# Problems on a Binder for a DnaJ Domain

An arginine on a target helix meets three acidic side chains from one binder helix. That cluster of charge is the most distinctive feature of this site, and next to it lies a greasy strand edge. The target is the DnaJ domain-containing protein from Futiania mangrovii. DnaJ domains are best known for working with Hsp70 chaperones. Both the structures and the effects on binding described here are computed inferences, not laboratory observations.

Target sequence: MFEQNRMKRYKQRLRVSVERGAKGTLEAYLFLGQNERLIELMNDYREFLPFETLLGKFLLIPKREITEITPVDSTGAPVGLKTNPYKVLNVTRNASPEEVHDAYRTLMKALHPDRVRAAGLGDELIQYATERTQIVAAAYQEIVEQRERLNRIDVPAA

Starting binder sequence: SREIRRAQDEVVRAFRRFRRRPSLRNARRLARLLRRFARMVERLFAEGRAEEAIDELEELAERMGGNGTIIVDPSGRVTFEDDELDEVLRRAQ

Predicted starting complex, target first:
Amino acid sequence: MFEQNRMKRYKQRLRVSVERGAKGTLEAYLFLGQNERLIELMNDYREFLPFETLLGKFLLIPKREITEITPVDSTGAPVGLKTNPYKVLNVTRNASPEEVHDAYRTLMKALHPDRVRAAGLGDELIQYATERTQIVAAAYQEIVEQRERLNRIDVPAA
Amino acid sequence: SREIRRAQDEVVRAFRRFRRRPSLRNARRLARLLRRFARMVERLFAEGRAEEAIDELEELAERMGGNGTIIVDPSGRVTFEDDELDEVLRRAQ
């Protein structure tokens, strides 16, 4: 009755762990449109995100209920280095904002799902590229946010 | 499709009324209207009109202002979860 091909607007999926505050943690597939990234989805105009649980339930979950989304591998373990975004981007902590942005841009270009798809690689490699771009985008955002917080604190003291 | 849209409008109005005044009466009305709307969407799924069904659910999710979770199980049954609604209904039992 309910089949995945009926959701043609949701052509890509990303396996994630979803934290929902008091409702706990849910492991599910987050649906993405072509060329959509997790960070862009969280910040877009929509009030909800679409998921499919591992048991095949389709969910429309309000963004306001979600406190964190973490990409995971097939065992449910987190992928990427959430605690060290500089290592994810392969730059030092002392990297300039320009160096951080350049590293981010370089990685995103190399991992773009359209390039993997155009190369004729299988769906598994497209999924891997999608997961890696999400991790890279999250690392970039974390660095930018950390530095903005520190600048706000330090500026008044100067 | 107009019938489903009319049902969706009734859900949205009942939801807004419940949000303003979370009484048992408003909760029961909202729950009844949600079940009615869900059955209409379930019919779309059963008829193989999944894209149309998903469109209606996504529009409802937007119109509820990011409140409540919409669930479609593998059999195509549609249910709704909202913490405040569920709590008011639970207290009445």
């Amino acid at each position: 009755m309910f089949e995945q091909n009926r959701m043609k607007r949701y052509k890509q999926r990303l396996r994630v762990s979803v934290e929902r505050g008091a409702k706990g943690t849910l492991e599910a597939y987050l649906f993405l449109g072509q060329n959509e990234r997790l960070i862009e989805l969280m910040n877009d105009y929509r009030e909800f995100l679409p998921f499919e649980t591992l048991l095949g339930k389709f969910l429309l979950i309000p963004k306001r209920e979600i406190t964190e989304i973490t990409p995971v591998d097939s065992t449910g373990a987190p992928v990427g280095l959430k605690t060290n975004p500089y290592k994810v981007l392969n730059v030092t902590r002392n990297a300039s904002p320009e160096e951080v942005h350049d590293a981010y841009r370089t990685l995103m270009k190399a991992l773009h799902p359209d390039r993997v798809r155009a190369a004729g690689l299988g769906d598994e490699l497209i999924q891997y590229a999608t997961e890696r771009t999400q991790i890279v985008a999250a690392a970039y955002q974390e660095i930018v946010e950390q530095r903005e917080r520190l600048n706000r604190i330090d500026v008044p003291a100067a | 499709s107009r019938e489903i849209r009319r049902a969706q409008d009734e859900v949205v109005r009942a939801f807004r009324r419940f949000r303003r005044r979370p009484s048992l009466r408003n909760a029961r009305r909202l729950a009844r209207l949600l079940r009615r709307f869900a059955r209409m969407v379930e019919r779309l799924f059963a008829e193989g009109r999944a894209e149309e069904a998903i469109d209606e659910l996504e529009e409802l999710a937007e119109r509820m202002g990011g409140n409540g979770t919409i669930i479609v199980d593998p059999s195509g049954r549609v249910t709704f979860e909202d913490d405040e609604l569920d709590e008011v209904l639970r207290r009445a039992q």

The arginine is the target's Arg9. In the starting model, the binder's Glu51, Asp55 and Glu58, all on helix 3, form salt bridges with it. The binder's strand 1, around Ile70 to Val72, lies along the target strand that holds Lys57, Phe58, Leu59 and Leu60. Each problem changes the working design, which is the best version so far, and asks what the prediction says.

## 1. E51Q with V72Y

Glu51 is on the binder's helix 3 and Val72 on its strand 1. Rate the paired substitutions E51Q and V72Y as positive, negative or null for affinity.

Result: Negative, most likely, and by a large predicted margin, so the starting binder remains the working design. Before the change, Glu51 packs against the target's Arg6 and forms a salt bridge with Arg9. Val72 packs on Phe2 and Phe58, and its backbone hydrogen-bonds with the backbone of Phe58. The mutant gives no reliable docked arrangement, so its new contacts cannot be read. Glutamine has no charge to offer Arg9, which may contribute, but the pair does not show which substitution does the harm.

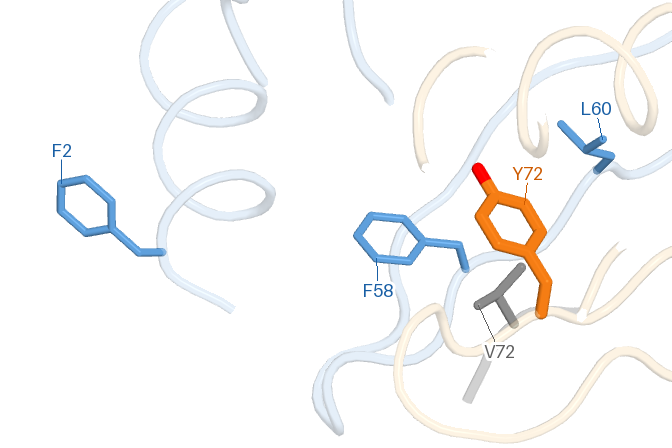
Close-up of V72Y, with the old side chain in gray, the new one in orange, and the target's Phe2, Phe58 and Leu60 in blue. In every panel, a dashed line is a polar contact in that particular model; the text goes by what most predictions agree on, which may be fewer bonds.

## 2. L57M

Leu57 is on the binder's helix 3. Is the L57M mutant predicted to improve on the working design?

Result: No, a step backward is predicted, and Leu57 stays. Leucine makes only light contact with the target's Leu60, whereas Met57 packs against Phe58. On paper that is a gain, so the listed contacts do not explain the predicted loss.

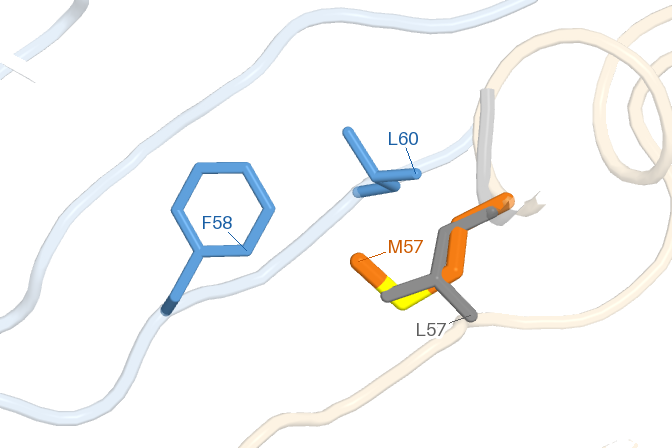
Close-up of L57M beside the target's Phe58 and Leu60.

## 3. D73W

Asp73 is on the binder's strand 1. Statement: D73W would impair recognition of the target. True?

Result: True, recognition is predicted to be impaired, and the working design is unchanged. Asp73 packs on the target's Lys57, and so does Trp73. The neighboring Pro74 even gains packing on the same lysine. What disappears is the negative charge beside a positively charged residue, and that is a plausible reason for the decline.

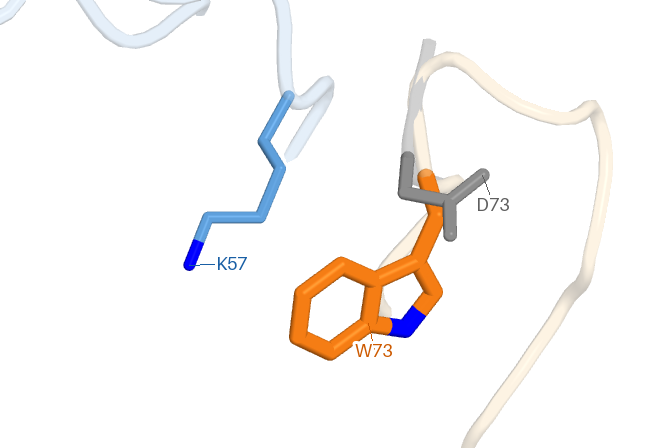
Close-up of D73W at the target's Lys57.

## 4. I70F

Ile70 is in the middle of the binder's strand 1. Does the I70F mutant enhance binding of the binder to the target?

Result: No, it is predicted to reduce binding, and by a large amount. The working design keeps Ile70. Isoleucine packs on the target's Leu60, and its backbone hydrogen-bonds with the backbone of that residue. Phe70 keeps both contacts. The recorded loss is next door, where the binder's Thr69 no longer hydrogen-bonds to the target's Arg20. The bulkier ring may be disturbing its surroundings, though the contacts alone do not prove it.

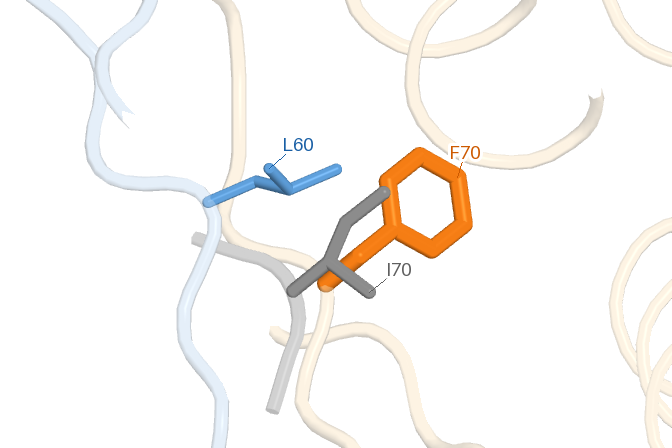
Close-up of I70F against the target's Leu60.

## 5. L57E

This problem returns to helix 3 of the binder, where Leu57 is still in place. Tell me whether the L57E mutant gains or loses affinity for the target.

Result: It loses affinity in the prediction, and heavily, so it is not carried forward. Leu57 lightly touches the target's Leu60. With Glu57, the model no longer settles on a dependable docked arrangement. A likely reason is that a charged side chain is poorly suited to a greasy neighborhood.

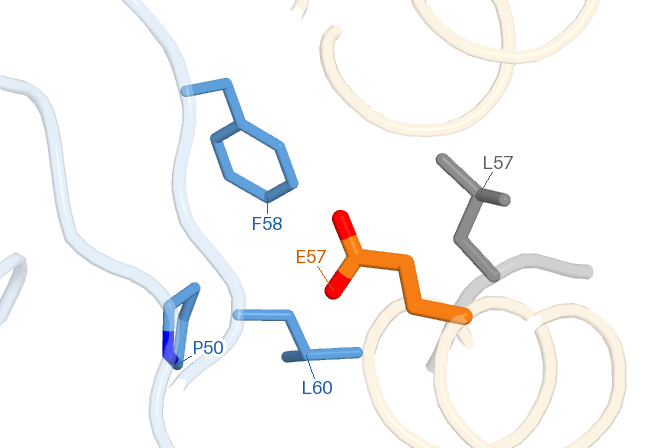
Close-up of L57E near the target's Pro50, Phe58 and Leu60.

## 6. I71R

Ile71 is on the binder's strand 1, between Ile70 and Val72. Rate I71R as positive, negative or null for affinity.

Result: Negative, most likely, with a large predicted drop. The working design stays as it is. Ile71 packs on the target's Leu59, one greasy side chain against another. The arginine mutant has no trustworthy docked arrangement, so no replacement contact can be claimed. Putting a charge where a nonpolar side chain met leucine is the probable problem.

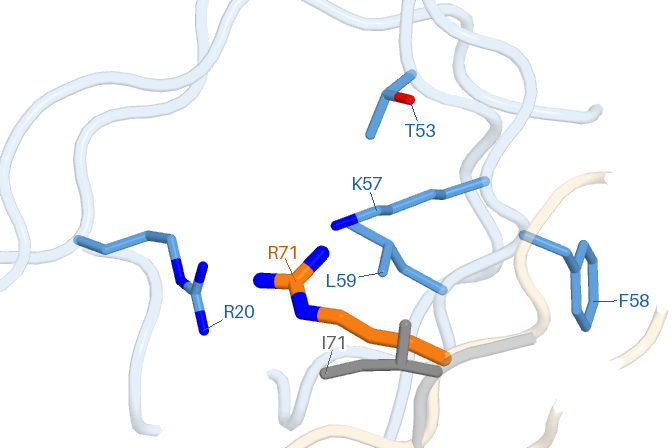
Close-up of I71R, with the mutant laid onto the earlier design's pose, near the target's Arg20, Thr53, Lys57, Phe58 and Leu59.

## 7. A61G

Ala61 is on the binder's helix 3. With respect to the target, is the A61G mutant predicted to be an improvement on the working design?

Result: No, the prediction is a step backward, and Ala61 is retained. Alanine packs on the target's Phe48 and Leu60. Gly61 only grazes Glu47 and Phe48, and the binder's Glu58 also stops packing on Phe48. Ala50 gains packing on the target's Asn5, but this does not rescue the mutant. The small methyl group that glycine lacks probably matters against these nonpolar residues.

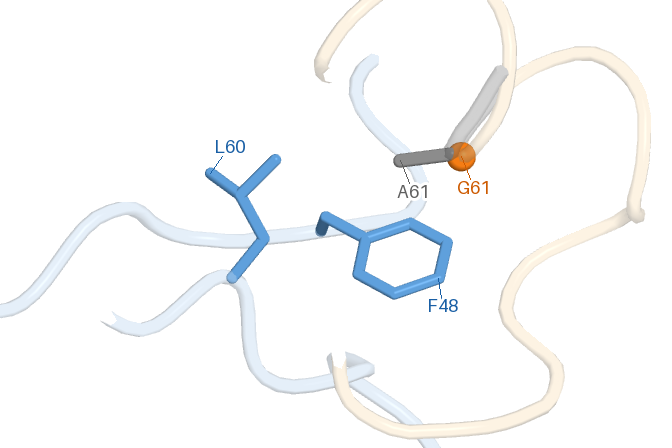
Close-up of A61G facing the target's Phe48 and Leu60.

## 8. P74A

Pro74 is in the binder loop that follows strand 1. Statement: P74A would impair recognition of the target. True?

Result: True, the model expects weaker recognition, and the proline remains in the working design. Pro74 packs on the target's Gly56, while Ala74 makes only slight contact there. Alanine is smaller, so it probably covers less of the surface.

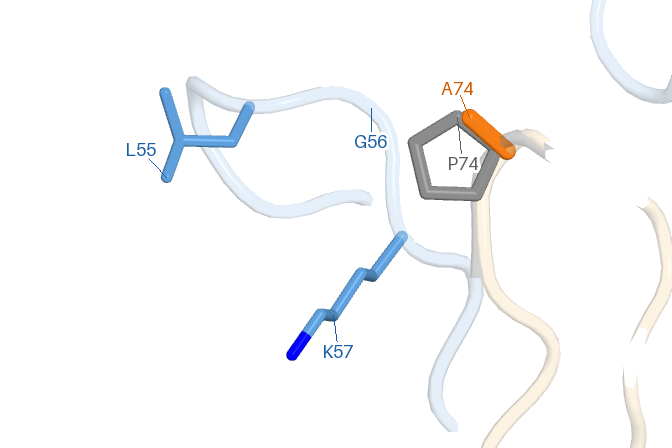
Close-up of P74A near the target's Leu55, Gly56 and Lys57.

## 9. G68N

Gly68 is in the binder loop just before strand 1. Does the G68N mutant enhance binding of the binder to the target?

Result: No, predicted binding is reduced, and Gly68 stays. Glycine lightly touches the target's Leu60, Pro62 and Glu65. Asn68 still brushes Leu60 and Pro62 but loses the touch on Glu65. That is a small change, and the contacts do not really account for the outcome.

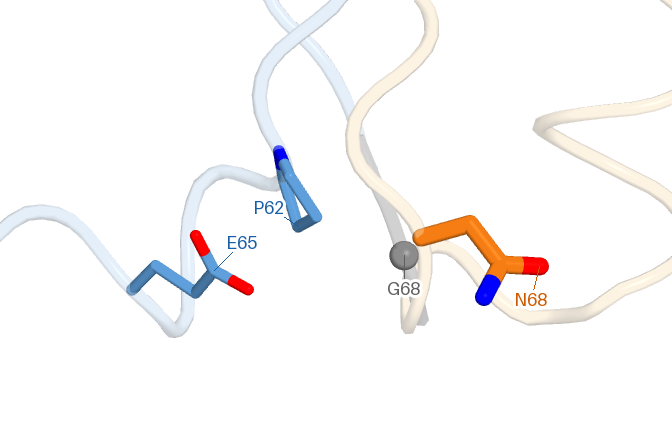
Close-up of G68N by the target's Pro62 and Glu65.

## 10. S75D with D82N

Ser75 and Asp82 are both in binder loops. Tell me whether the mutant carrying S75D and D82N gains or loses affinity for the target.

Result: It gains affinity in the prediction, so both substitutions enter the working design. Directly, little changes. Ser75 lightly touches the target's Met1, and Asp75 lightly touches Phe2 instead. Residue 82 has no steady target contact before or after. Elsewhere, the binder's Ala50 now packs on the target's Asn5, and Glu62 packs on Arg46. These shifts accompany the gain but do not clearly explain it, and the pair does not show which substitution helps.

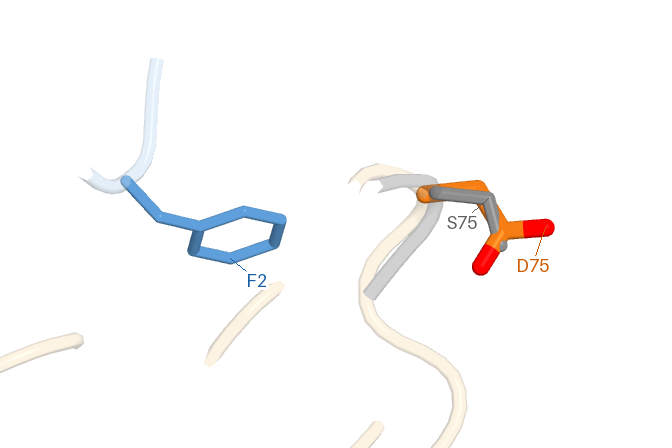
Close-up of S75D near the target's Phe2.

## 11. A50N with P74N

Ala50 is on the binder's helix 3, and Pro74 is in the loop after strand 1. Rate the combination of A50N and P74N as positive, negative or null for affinity.

Result: Negative, most likely, so the version from problem 10 remains the working design. There, Ala50 packs on the target's Asn5, and Pro74 packs on Gly56 and Lys57. Asn50 has no steady target contact. Asn74 gives up its packing but hydrogen-bonds, through its side chain, to the backbone of Leu55. The binder's Ile54, Glu62 and Asp73 also gain packing, on the target's Phe58, Phe48 and Lys57 respectively. The lost packing at the two changed positions may outweigh these gains, but the two effects cannot be separated.

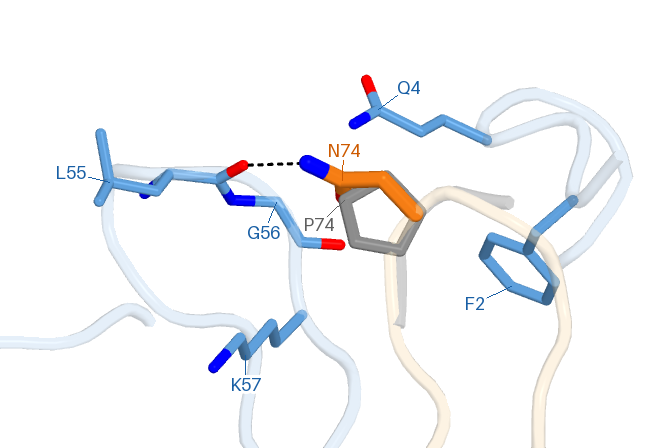
Close-up of P74N near the target's Phe2, Gln4, Leu55, Gly56 and Lys57.

## 12. I70V with G76P

Ile70 is on the binder's strand 1, and Gly76 is on its strand 2. Is the mutant with I70V and G76P predicted to be an improvement on the working design?

Result: No, it is a large step backward in the prediction, and neither substitution is kept. Val70 preserves both the packing on the target's Leu60 and the backbone hydrogen bond with it. Gly76 lightly touches Phe2, while Pro76 has no steady target contact. The binder's Ile54 moves its packing from Arg9 to Met7 and Phe58, and Val72 gains packing on Phe2. None of this explains so large a loss, and the blame cannot be assigned to either substitution.

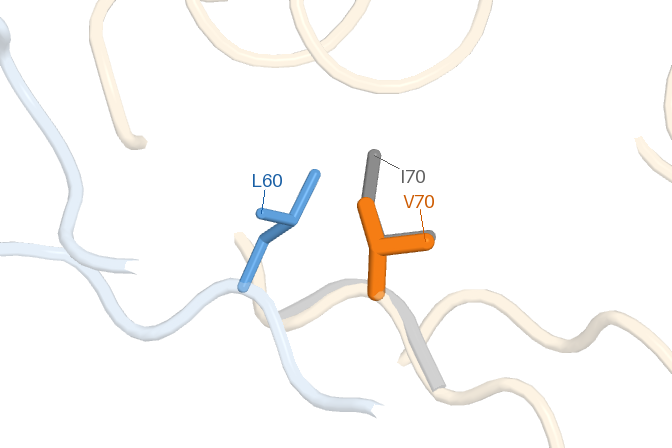
Close-up of I70V at the target's Leu60.

## 13. E62P with D83N

Glu62 is on the binder's helix 3, and Asp83 is on helix 4. Statement: E62P together with D83N would impair recognition of the target. True?

Result: True, recognition is predicted to suffer, and the working design does not change. Glu62 packs on the target's Arg46 and Glu47, and its side chain hydrogen-bonds to the backbone of Glu47, despite the like charge nearby. Pro62 packs on Phe48 instead. Asp83 forms a salt bridge with Lys23, which Asn83 only grazes. The binder's Asn67 also loses its hydrogen bond to Arg64, while Thr69 and Val72 gain packing on Leu59 and Phe2. Losing polar and charged partners is a reasonable explanation, with the share of each substitution unknown.

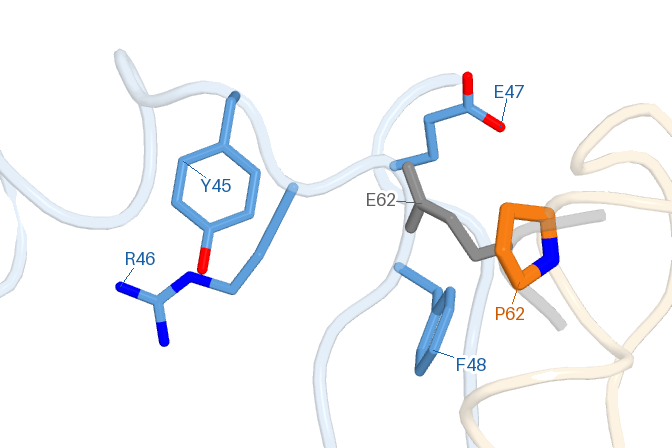
Close-up of E62P near the target's Tyr45, Arg46, Glu47 and Phe48.

## 14. I70L with D73N

Both positions are on the binder's strand 1. Does the mutant with I70L and D73N enhance binding of the binder to the target?

Result: No, the model predicts reduced binding, and both original residues stay. Leu70 keeps the packing and the backbone hydrogen bond at the target's Leu60. Asp73 lightly touches Phe2 and Lys57, while Asn73 touches only the lysine. The binder's Ala50 and Pro74 lose their packing on Asn5 and Gly56, and Ile54 trades Arg9 for Phe2 and Phe58. Removing the negative charge near Lys57 may contribute, but the pair leaves this open.

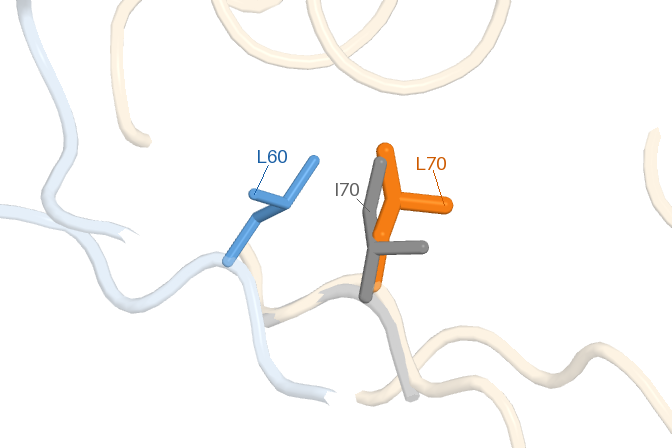
Close-up of I70L at the target's Leu60.

## 15. I54Y

Ile54 is on the binder's helix 3, close to the acidic cluster. Tell me whether the I54Y mutant gains or loses affinity for the target.

Result: It gains affinity, according to the prediction, and Tyr54 joins the working design. Ile54 packs on the target's Arg9. Tyr54 packs on Arg6, Arg9 and Phe58 and also hydrogen-bonds to Arg6. The binder's Ala61 gains packing on Leu60. A larger aromatic side chain with a polar hydroxyl probably suits this mix of arginines and phenylalanine better than isoleucine does.

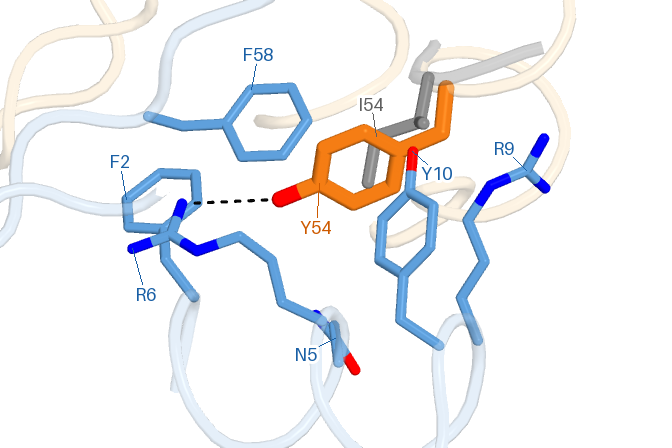
Close-up of I54Y among the target's Phe2, Asn5, Arg6, Arg9, Tyr10 and Phe58.

## 16. A50K with D55A

Both positions are on the binder's helix 3. Rate the combination of A50K and D55A as positive, negative or null for affinity.

Result: Negative, most likely, with a large predicted loss, so the working design keeps Ala50 and Asp55. Ala50 packs on the target's Asn5, but Lys50 has no steady contact. Asp55 forms a salt bridge with Arg9, which Ala55 barely reaches. The binder's Glu51 also loses its packing and salt bridge with Arg9, and Phe45 stops packing on Phe2. Glu62 gains packing on Phe48. Weaker charge pairing at Arg9 is the likeliest reason, though the pair hides how much each substitution contributes.

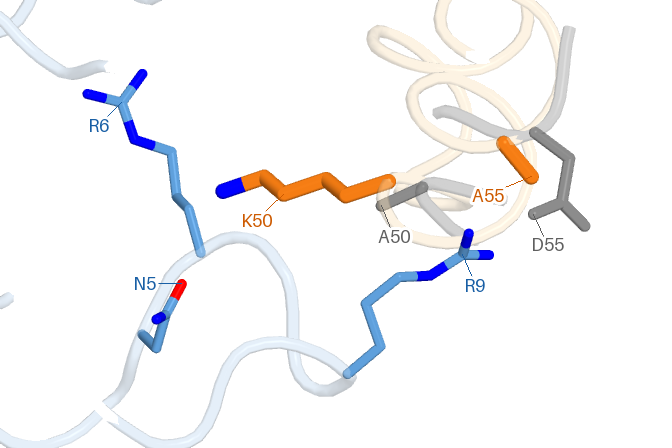
Close-up of D55A and A50K near the target's Asn5, Arg6 and Arg9.

## The final design

The best design carries S75D, D82N and I54Y, and its predicted improvement over the starting binder is large.

Final binder sequence: SREIRRAQDEVVRAFRRFRRRPSLRNARRLARLLRRFARMVERLFAEGRAEEAYDELEELAERMGGNGTIIVDPDGRVTFENDELDEVLRRAQ

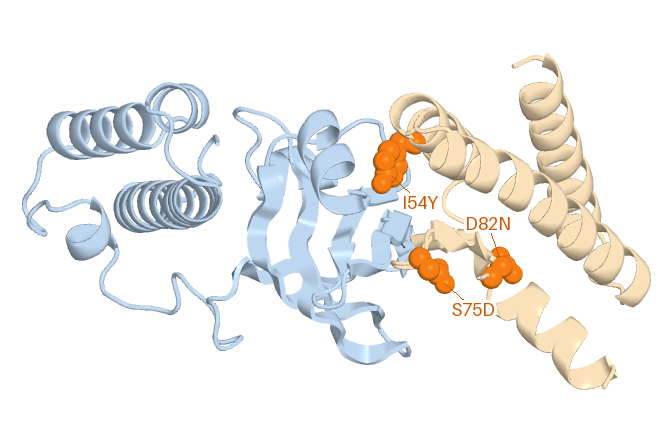
The whole final complex, with the target in pale blue, the binder in pale orange, and the side chains that differ from the start shown as orange spheres.

## What this target wants from a binder

The predictions favor acids facing the target's Arg9. Glu51, Asp55 and Glu58 all form salt bridges with it in the final model. Neutralizing Glu51 or Asp55 accompanies a large predicted loss, although each was changed alongside another residue, and Glu58 was never tested. Beside them, position 54 favors tyrosine over isoleucine, the clearest single gain.

Facing the greasy strand, the predictions favor nonpolar side chains of the right size. Leucine at 57 is preferred to methionine and far preferred to glutamate. Alanine at 61 is preferred to glycine, and isoleucine at 71 is far preferred to arginine. At 70, isoleucine is far preferred to phenylalanine. Valine and leucine also do worse there, but only in pairs. Tyrosine at 72 is likewise tested only in a pair.

At the edges, aspartate at 73 is preferred to tryptophan, proline at 74 to alanine, and glycine at 68 to asparagine. Keeping Ala50, Glu62 and Asp83 is sensible, though their evidence comes only from paired changes. S75D and D82N help together, for reasons the contacts leave unclear.

What to avoid, on these predictions, is charge against the greasy strand and the loss of acids near Arg9. A preserved contact is no guarantee either: several mutants keep theirs at position 70 and are still predicted to bind less well.